Client: What is the target?

Consultant: A zinc ribbon domain-containing protein from Enterococcus, possibly just one domain of it.

Client: I have these sequences. Where do they meet?

Target: MKYCPECGSKVIAGAKFCPECGYKILAQNEKATSPGIAVTKVSSDVYIKRTLAKSGIEDTSVIPNIAEKTLLTASKTIARDTNPALILGIMNTALFKKGKTGAVFTGTEVFVRGMLENSVKIPYEGIVDVAYNVERKGNSKRKITEVAILTVDYQDGNSIRVDSEQLDSDFPLEFLAQLLQNFNLNVDKIETNIEII

Starting minibinder: QIPELDEDQASDSLEFAIKDLKKGQTIEFYVDGQHVHIRVYQDGDDVVREISIDKNGDGKFSIKVKYKSNDSRSKFYSRLRKKYKEN

Co-folded model of the target and the binder:
Amino acid sequence: MKYCPECGSKVIAGAKFCPECGYKILAQNEKATSPGIAVTKVSSDVYIKRTLAKSGIEDTSVIPNIAEKTLLTASKTIARDTNPALILGIMNTALFKKGKTGAVFTGTEVFVRGMLENSVKIPYEGIVDVAYNVERKGNSKRKITEVAILTVDYQDGNSIRVDSEQLDSDFPLEFLAQLLQNFNLNVDKIETNIEII
Amino acid sequence: QIPELDEDQASDSLEFAIKDLKKGQTIEFYVDGQHVHIRVYQDGDDVVREISIDKNGDGKFSIKVKYKSNDSRSKFYSRLRKKYKEN
Repeated sequence: MKYCPECGSKVIAGAKFCPECGYKILAQNEKATSPGIAVTKVSSDVYIKRTLAKSGIEDTSVIPNIAEKTLLTASKTIARDTNPALILGIMNTALFKKGKTGAVFTGTEVFVRGMLENSVKIPYEGIVDVAYNVERKGNSKRKITEVAILTVDYQDGNSIRVDSEQLDSDFPLEFLAQLLQNFNLNVDKIETNIEII
Repeated sequence: QIPELDEDQASDSLEFAIKDLKKGQTIEFYVDGQHVHIRVYQDGDDVVREISIDKNGDGKFSIKVKYKSNDSRSKFYSRLRKKYKEN
């Protein structure tokens, strides 16, 4: 979004005229979060790979730096029934069998799986809202437990919820929330890329 | 005889130990030269799950994590993973 220089109304990026006052918007690019830099949208596979590569999160791997056996394990567990060639990145939380728990990112969805839990698929298509909340639970022994909750709402009215009790508690759920929150700001098309040997 | 497990079997045994192993029971195995020992016992009023791992194969349980039965499973596993990575 950007603003009309005449009336201050919000204007869709790329608009030729302000819908409120009719001012012709000359050759102006979309305002970015950094002054003087336009935000360039990319395909989903580029966004996912870049975001994971820049994350600095331990045990996060991005193609081509993922072991083949880890890809195969992940395709049978976290992202069950997914062609391993579609996997772009893995956040591993498994101890002995890398790829068995954590997150698997493709160009179309992310899968998350905690120890002793079923996998949850979170498609990128149709996301309209992503919320991240931390709730505190007490018990009779005065032990306070924090539970992080990710909620993803879709344009069809469905919602997906995952939390730090389902996932391993050191899983970077807030990072995942931010990645999903920023998806539509950064992605102009959802694509699956198959890595060719 | 302490069984030698592959990575799949070791992962399944760890999950069983965390979910289903009962007070007074023990599981131990080798995986990739690592000795894994898991037991559940009573300590005062608490039921304690203790996981010990000789990650380096040198006969020393350099990794030990204890967890009371009322603690969060996800937190217990996260502490174990943290200790494992530190060694």

Consultant: The binder's two helices and part of its sheet cover a hydrophobic patch formed by target L95, F96, M115 and L116. Around it lie target lysines, including K97 and K100, and acidic residues, including D59, D168 and D170. All structures and binding effects here are computed, not measured.

Client: What should I expect from A10I/K75F in the binder?

Consultant: Probably far weaker engagement. In the first helix, A10 rests against target F96; in the second, K75 only grazes the target. The design has no reliable predicted placement, so crowding at F96 is a guess, and neither substitution can be singled out.

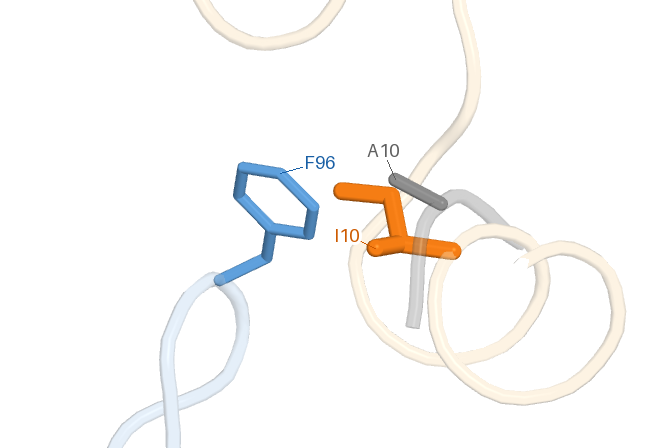
A10I beside target F96, overlaid on the earlier pose, with the old side chain gray, the new orange and target residues blue. These views use one predicted model apiece and draw its polar contacts as dashes; the text follows the consensus of the predictions, so the two can differ.

Client: Does L14V/S74R leave affinity intact?

Consultant: No, predicted affinity drops. The shorter V14 keeps target F96 but loses M115. R74 trades serine's hydrogen bond to the target S164 backbone for contacts with E117, E165 and Q166, while binder Y77 and S78 lose hydrogen bonds. Either substitution could be responsible.

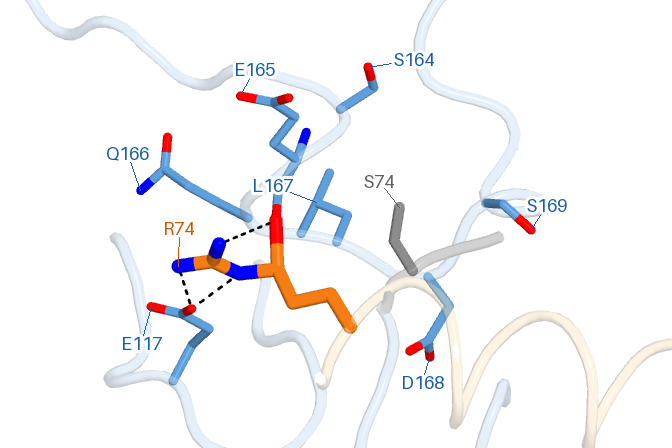
S74R with target E117 and S164 through S169.

Client: Is R81I better, worse or equivalent?

Consultant: A worse binder, as modelled. From the second helix, R81 forms salt bridges with target D59 and D170 and hydrogen-bonds to the N92 backbone. Isoleucine's short, uncharged side chain can do neither, which likely explains the loss.

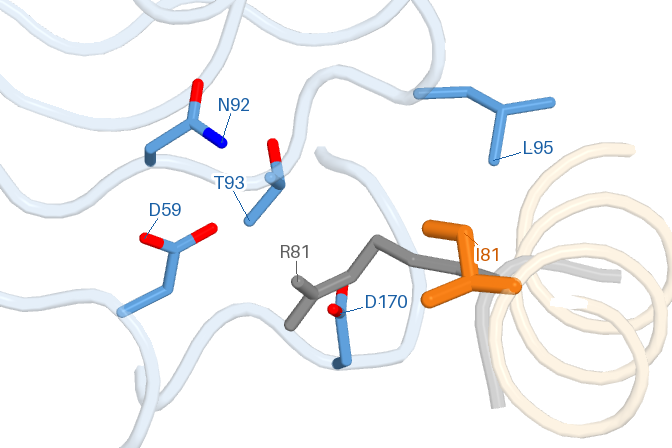
R81I with target D59, N92, T93, L95 and D170.

Client: What's the verdict on Y84K?

Consultant: Unfavorable: weaker predicted binding. Both side chains touch target L95, so the contacts alone don't explain it. A broad aromatic ring may cover that leucine better than a flexible, charged chain.

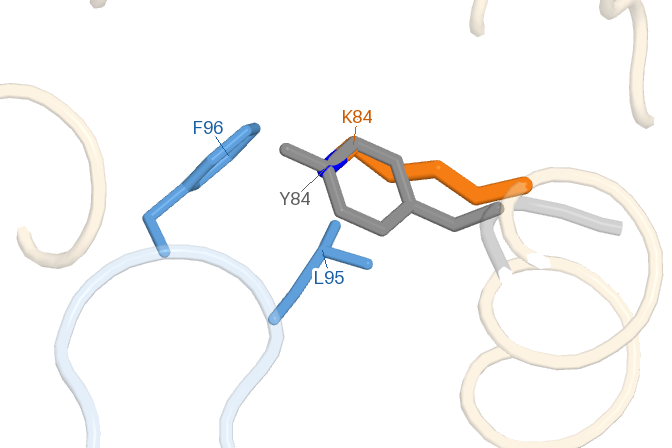
Y84K with target L95 and F96.

Client: How would you characterise L80I?

Consultant: Essentially unchanged binding in the prediction. Binder L80 lies against target L95, whereas isoleucine only brushes it, suggesting some tolerance at this position. The baseline stays.

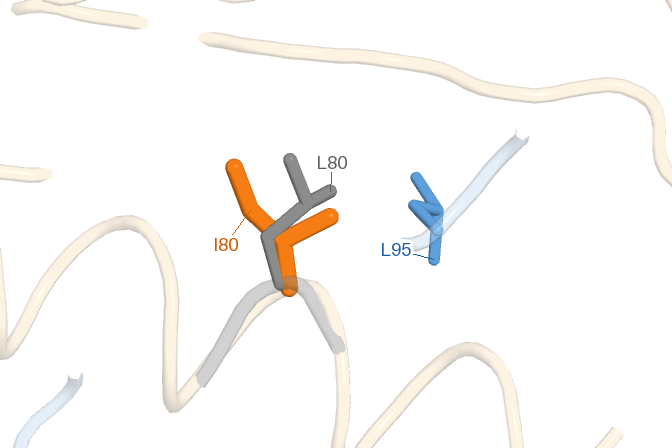
L80I beside target L95.

Client: Does K75D leave binding intact?

Consultant: Yes, and it is predicted to improve it. Lysine hardly reaches the target, while aspartate hydrogen-bonds to target S169. Binder R73 also gains a bond to the target M115 backbone, though S11 and S78 lose hydrogen bonds. The short acceptor may help seat the second helix. This design becomes the baseline.

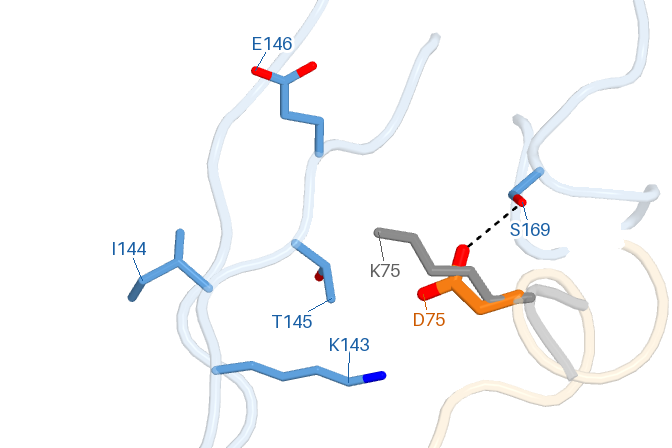
K75D with target K143 through E146 and S169.

Client: What do you predict for D8I/A10F?

Consultant: Probably much weaker engagement, with no dependable placement. Isoleucine cannot keep D8's salt bridge to target K97, and phenylalanine adds bulk where alanine meets target F96. Either could matter.

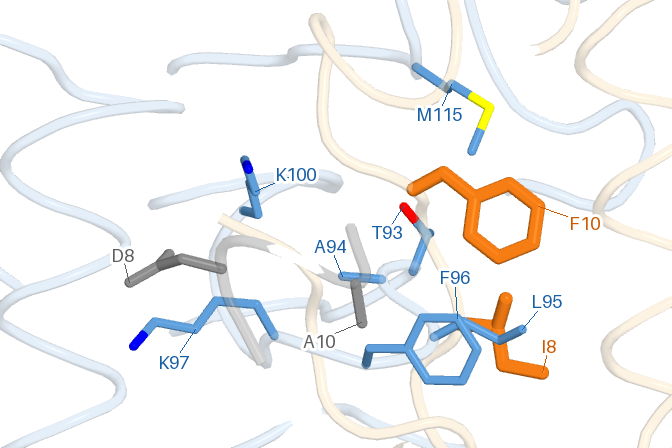
D8I/A10F overlaid on the earlier pose, with target T93 through K97, K100 and M115.

Client: Does affinity survive D46N?

Consultant: Yes, predicted affinity is about the same. Neither residue at this position in the binder's third strand makes lasting target contact, so the charge seems dispensable. The baseline keeps D46.

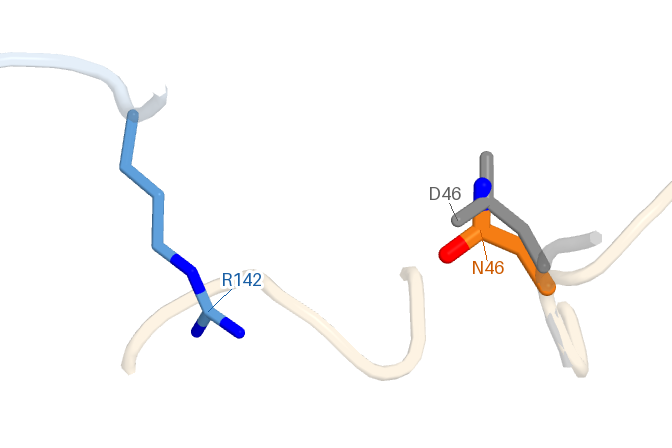
D46N with target R142.

Client: How does H37S/R73K compare?

Consultant: A better binder, by prediction, and the new baseline. Strand position 37 has no stable target contact either way. K73 preserves arginine's salt bridge to target E117 and bond to the M115 backbone, and adds packing against both. Binder F29 also gains target F96, although L14 loses M115. Lysine may fit more snugly, but the credit belongs to the pair.

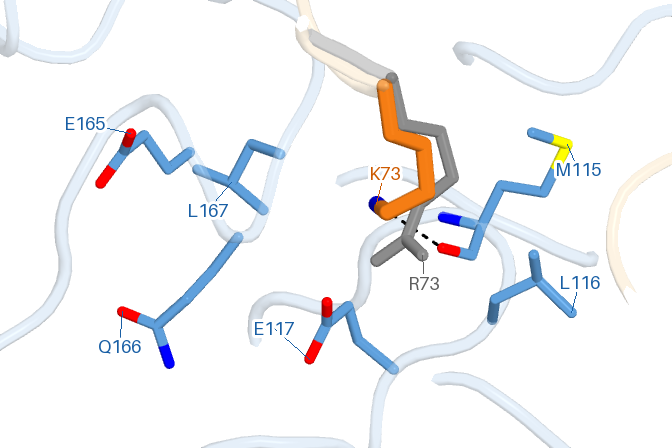
R73K with target M115 through E117 and E165 through L167.

Client: And the verdict on E7D?

Consultant: Unfavorable: binding is expected to weaken. Aspartate retains the salt bridge to target K69 and contact with F96 and K97, but binder F29 and V36 lose F96. Perhaps the shorter side chain shifts how the binder sits around that ring.

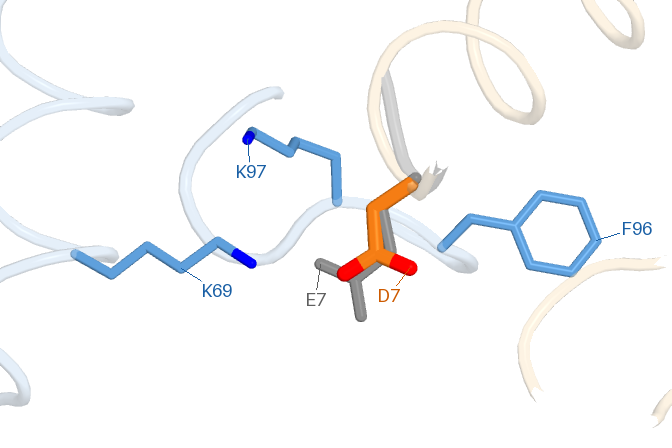
E7D with target K69, F96 and K97.

Client: What is the outcome of D71Y/S74T?

Consultant: Severely impaired binding in the model. Loop position 71 goes from no persistent contact to skimming target K143. S74 hydrogen-bonds with target S164 and S169; T74 loses both and rests against L167. Threonine's branch may fit poorly, though the tyrosine could contribute.

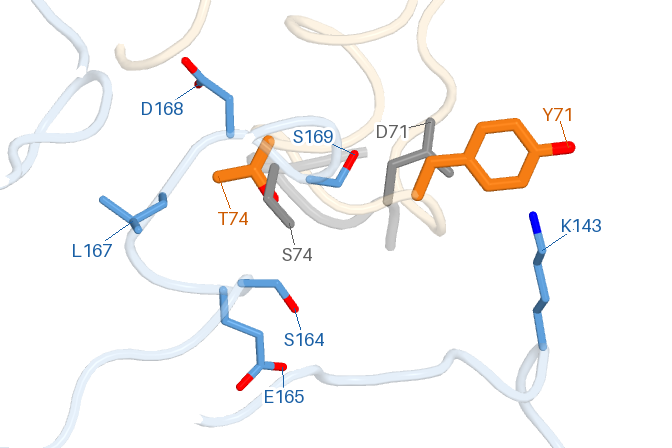
D71Y/S74T with target K143, S164, E165 and L167 through S169.

Client: Does binding hold with R81K?

Consultant: No, it impairs predicted binding. Lysine keeps the salt bridges to target D168 and D170 and the bond to the T93 backbone, but loses D59. Charge alone seems insufficient; arginine's longer, forked end can span more partners.

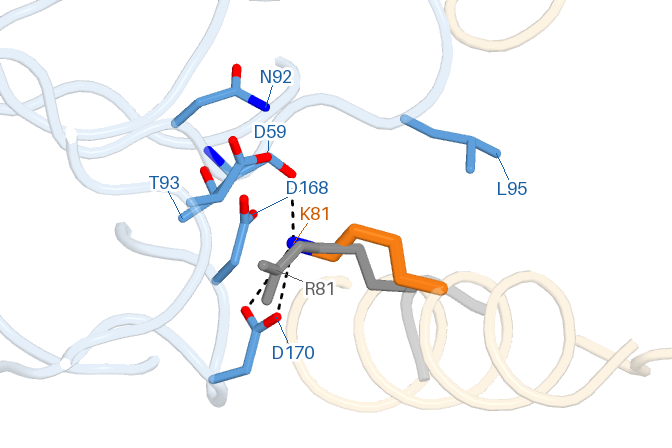
R81K with target D59, N92, T93, L95, D168 and D170.

Client: What would S72R do to engagement?

Consultant: Probably strengthen it. Serine in this binder loop has no regular partner. Arginine reaches target T145, hydrogen-bonds to the E146 backbone and forms a salt bridge with E165, plausibly adding an anchor at the interface's edge. This becomes the baseline.

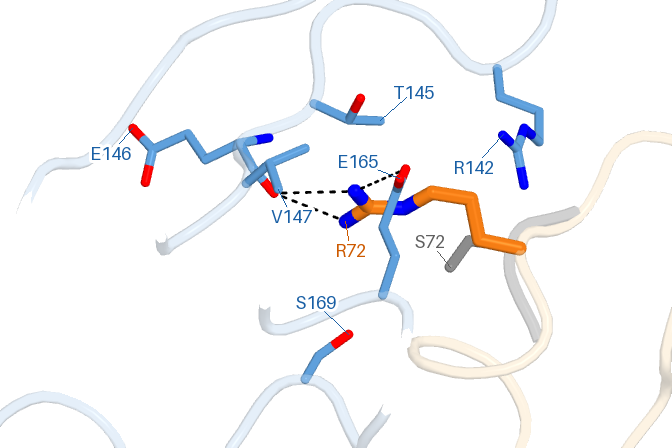
S72R with target R142, T145 through V147, E165 and S169.

Client: Is affinity preserved with R81Q?

Consultant: No, predicted affinity falls sharply. Glutamine keeps the bond to the target T93 backbone but loses the N92 bond and the salt bridges to D59 and D168. Like isoleucine and lysine, it misses D59, suggesting that both reach and charge matter.

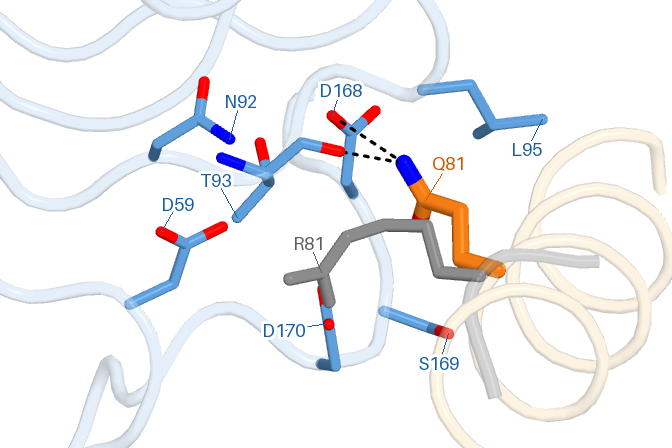
R81Q with target D59, N92, T93, L95 and D168 through D170.

Client: How do you rate F29P?

Consultant: A far worse binder, as computed. F29 in the first strand meets target F96; proline loses that contact, and binder E7 also comes off F96 and K97. Lacking a backbone NH, proline may disrupt the sheet as well as removing an aromatic partner.

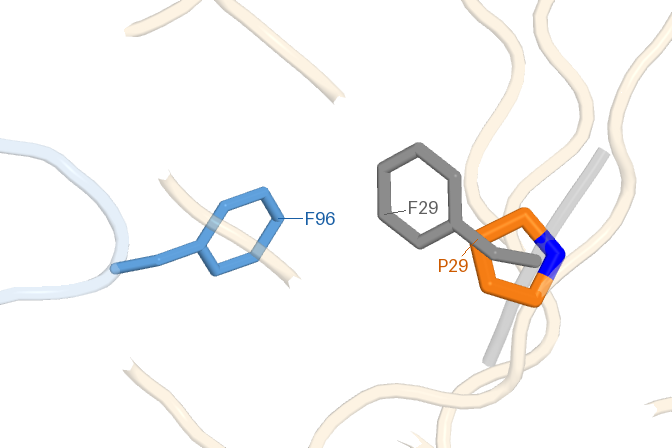
F29P with target F96.

Client: What's the verdict on S74R alone?

Consultant: Strongly unfavorable: much weaker predicted binding. Arginine gains a salt bridge to target E117 and bonds to the E165 and L167 backbones, but gives up serine's hydrogen bonds with S169. Binder E7, S11 and I18 lose contacts too. As the paired substitutions at 74 hint, a larger residue may unseat the binder despite making contacts of its own.

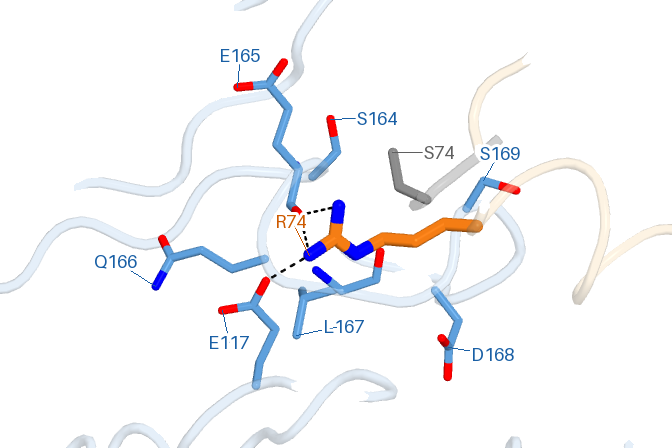
S74R with target E117 and S164 through S169.

Client: Which design is best overall?

Consultant: The one carrying H37S/S72R/R73K/K75D. It is predicted to bind far better than the start, with a confidently modelled interface.

Final sequence: QIPELDEDQASDSLEFAIKDLKKGQTIEFYVDGQHVSIRVYQDGDDVVREISIDKNGDGKFSIKVKYKSNDRKSDFYSRLRKKYKEN

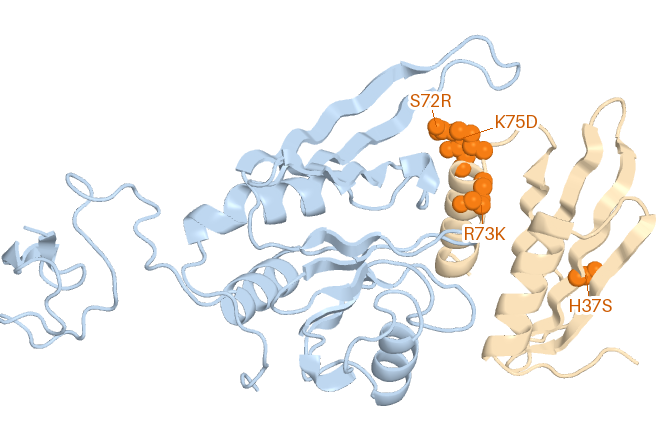
The final complex, with the target pale blue, the binder pale orange and side chains that differ from the start as orange spheres.

Client: So what does this target want from a binder?

Consultant: The predictions favor hydrophobic cover for its central patch: binder A10, L14, F29, V31 and V36 around target F96, Y77, L80 and Y84 against L95, and I18 against M115 and L116.

Around that, they favor complementary charges with enough reach. Binder E7, D8 and D12 meet target lysines, while R72, K73, R81 and K85 meet target acids, with arginine preferred at 81 over every alternative tried. Beside target S169, they favor small hydrogen-bonding residues, serine at 74 and aspartate at 75.

They argue against replacing R81, shortening E7, enlarging S74, putting lysine at 84 or introducing proline at 29. Bulk at 10 is also suspect, though it appears only alongside other substitutions.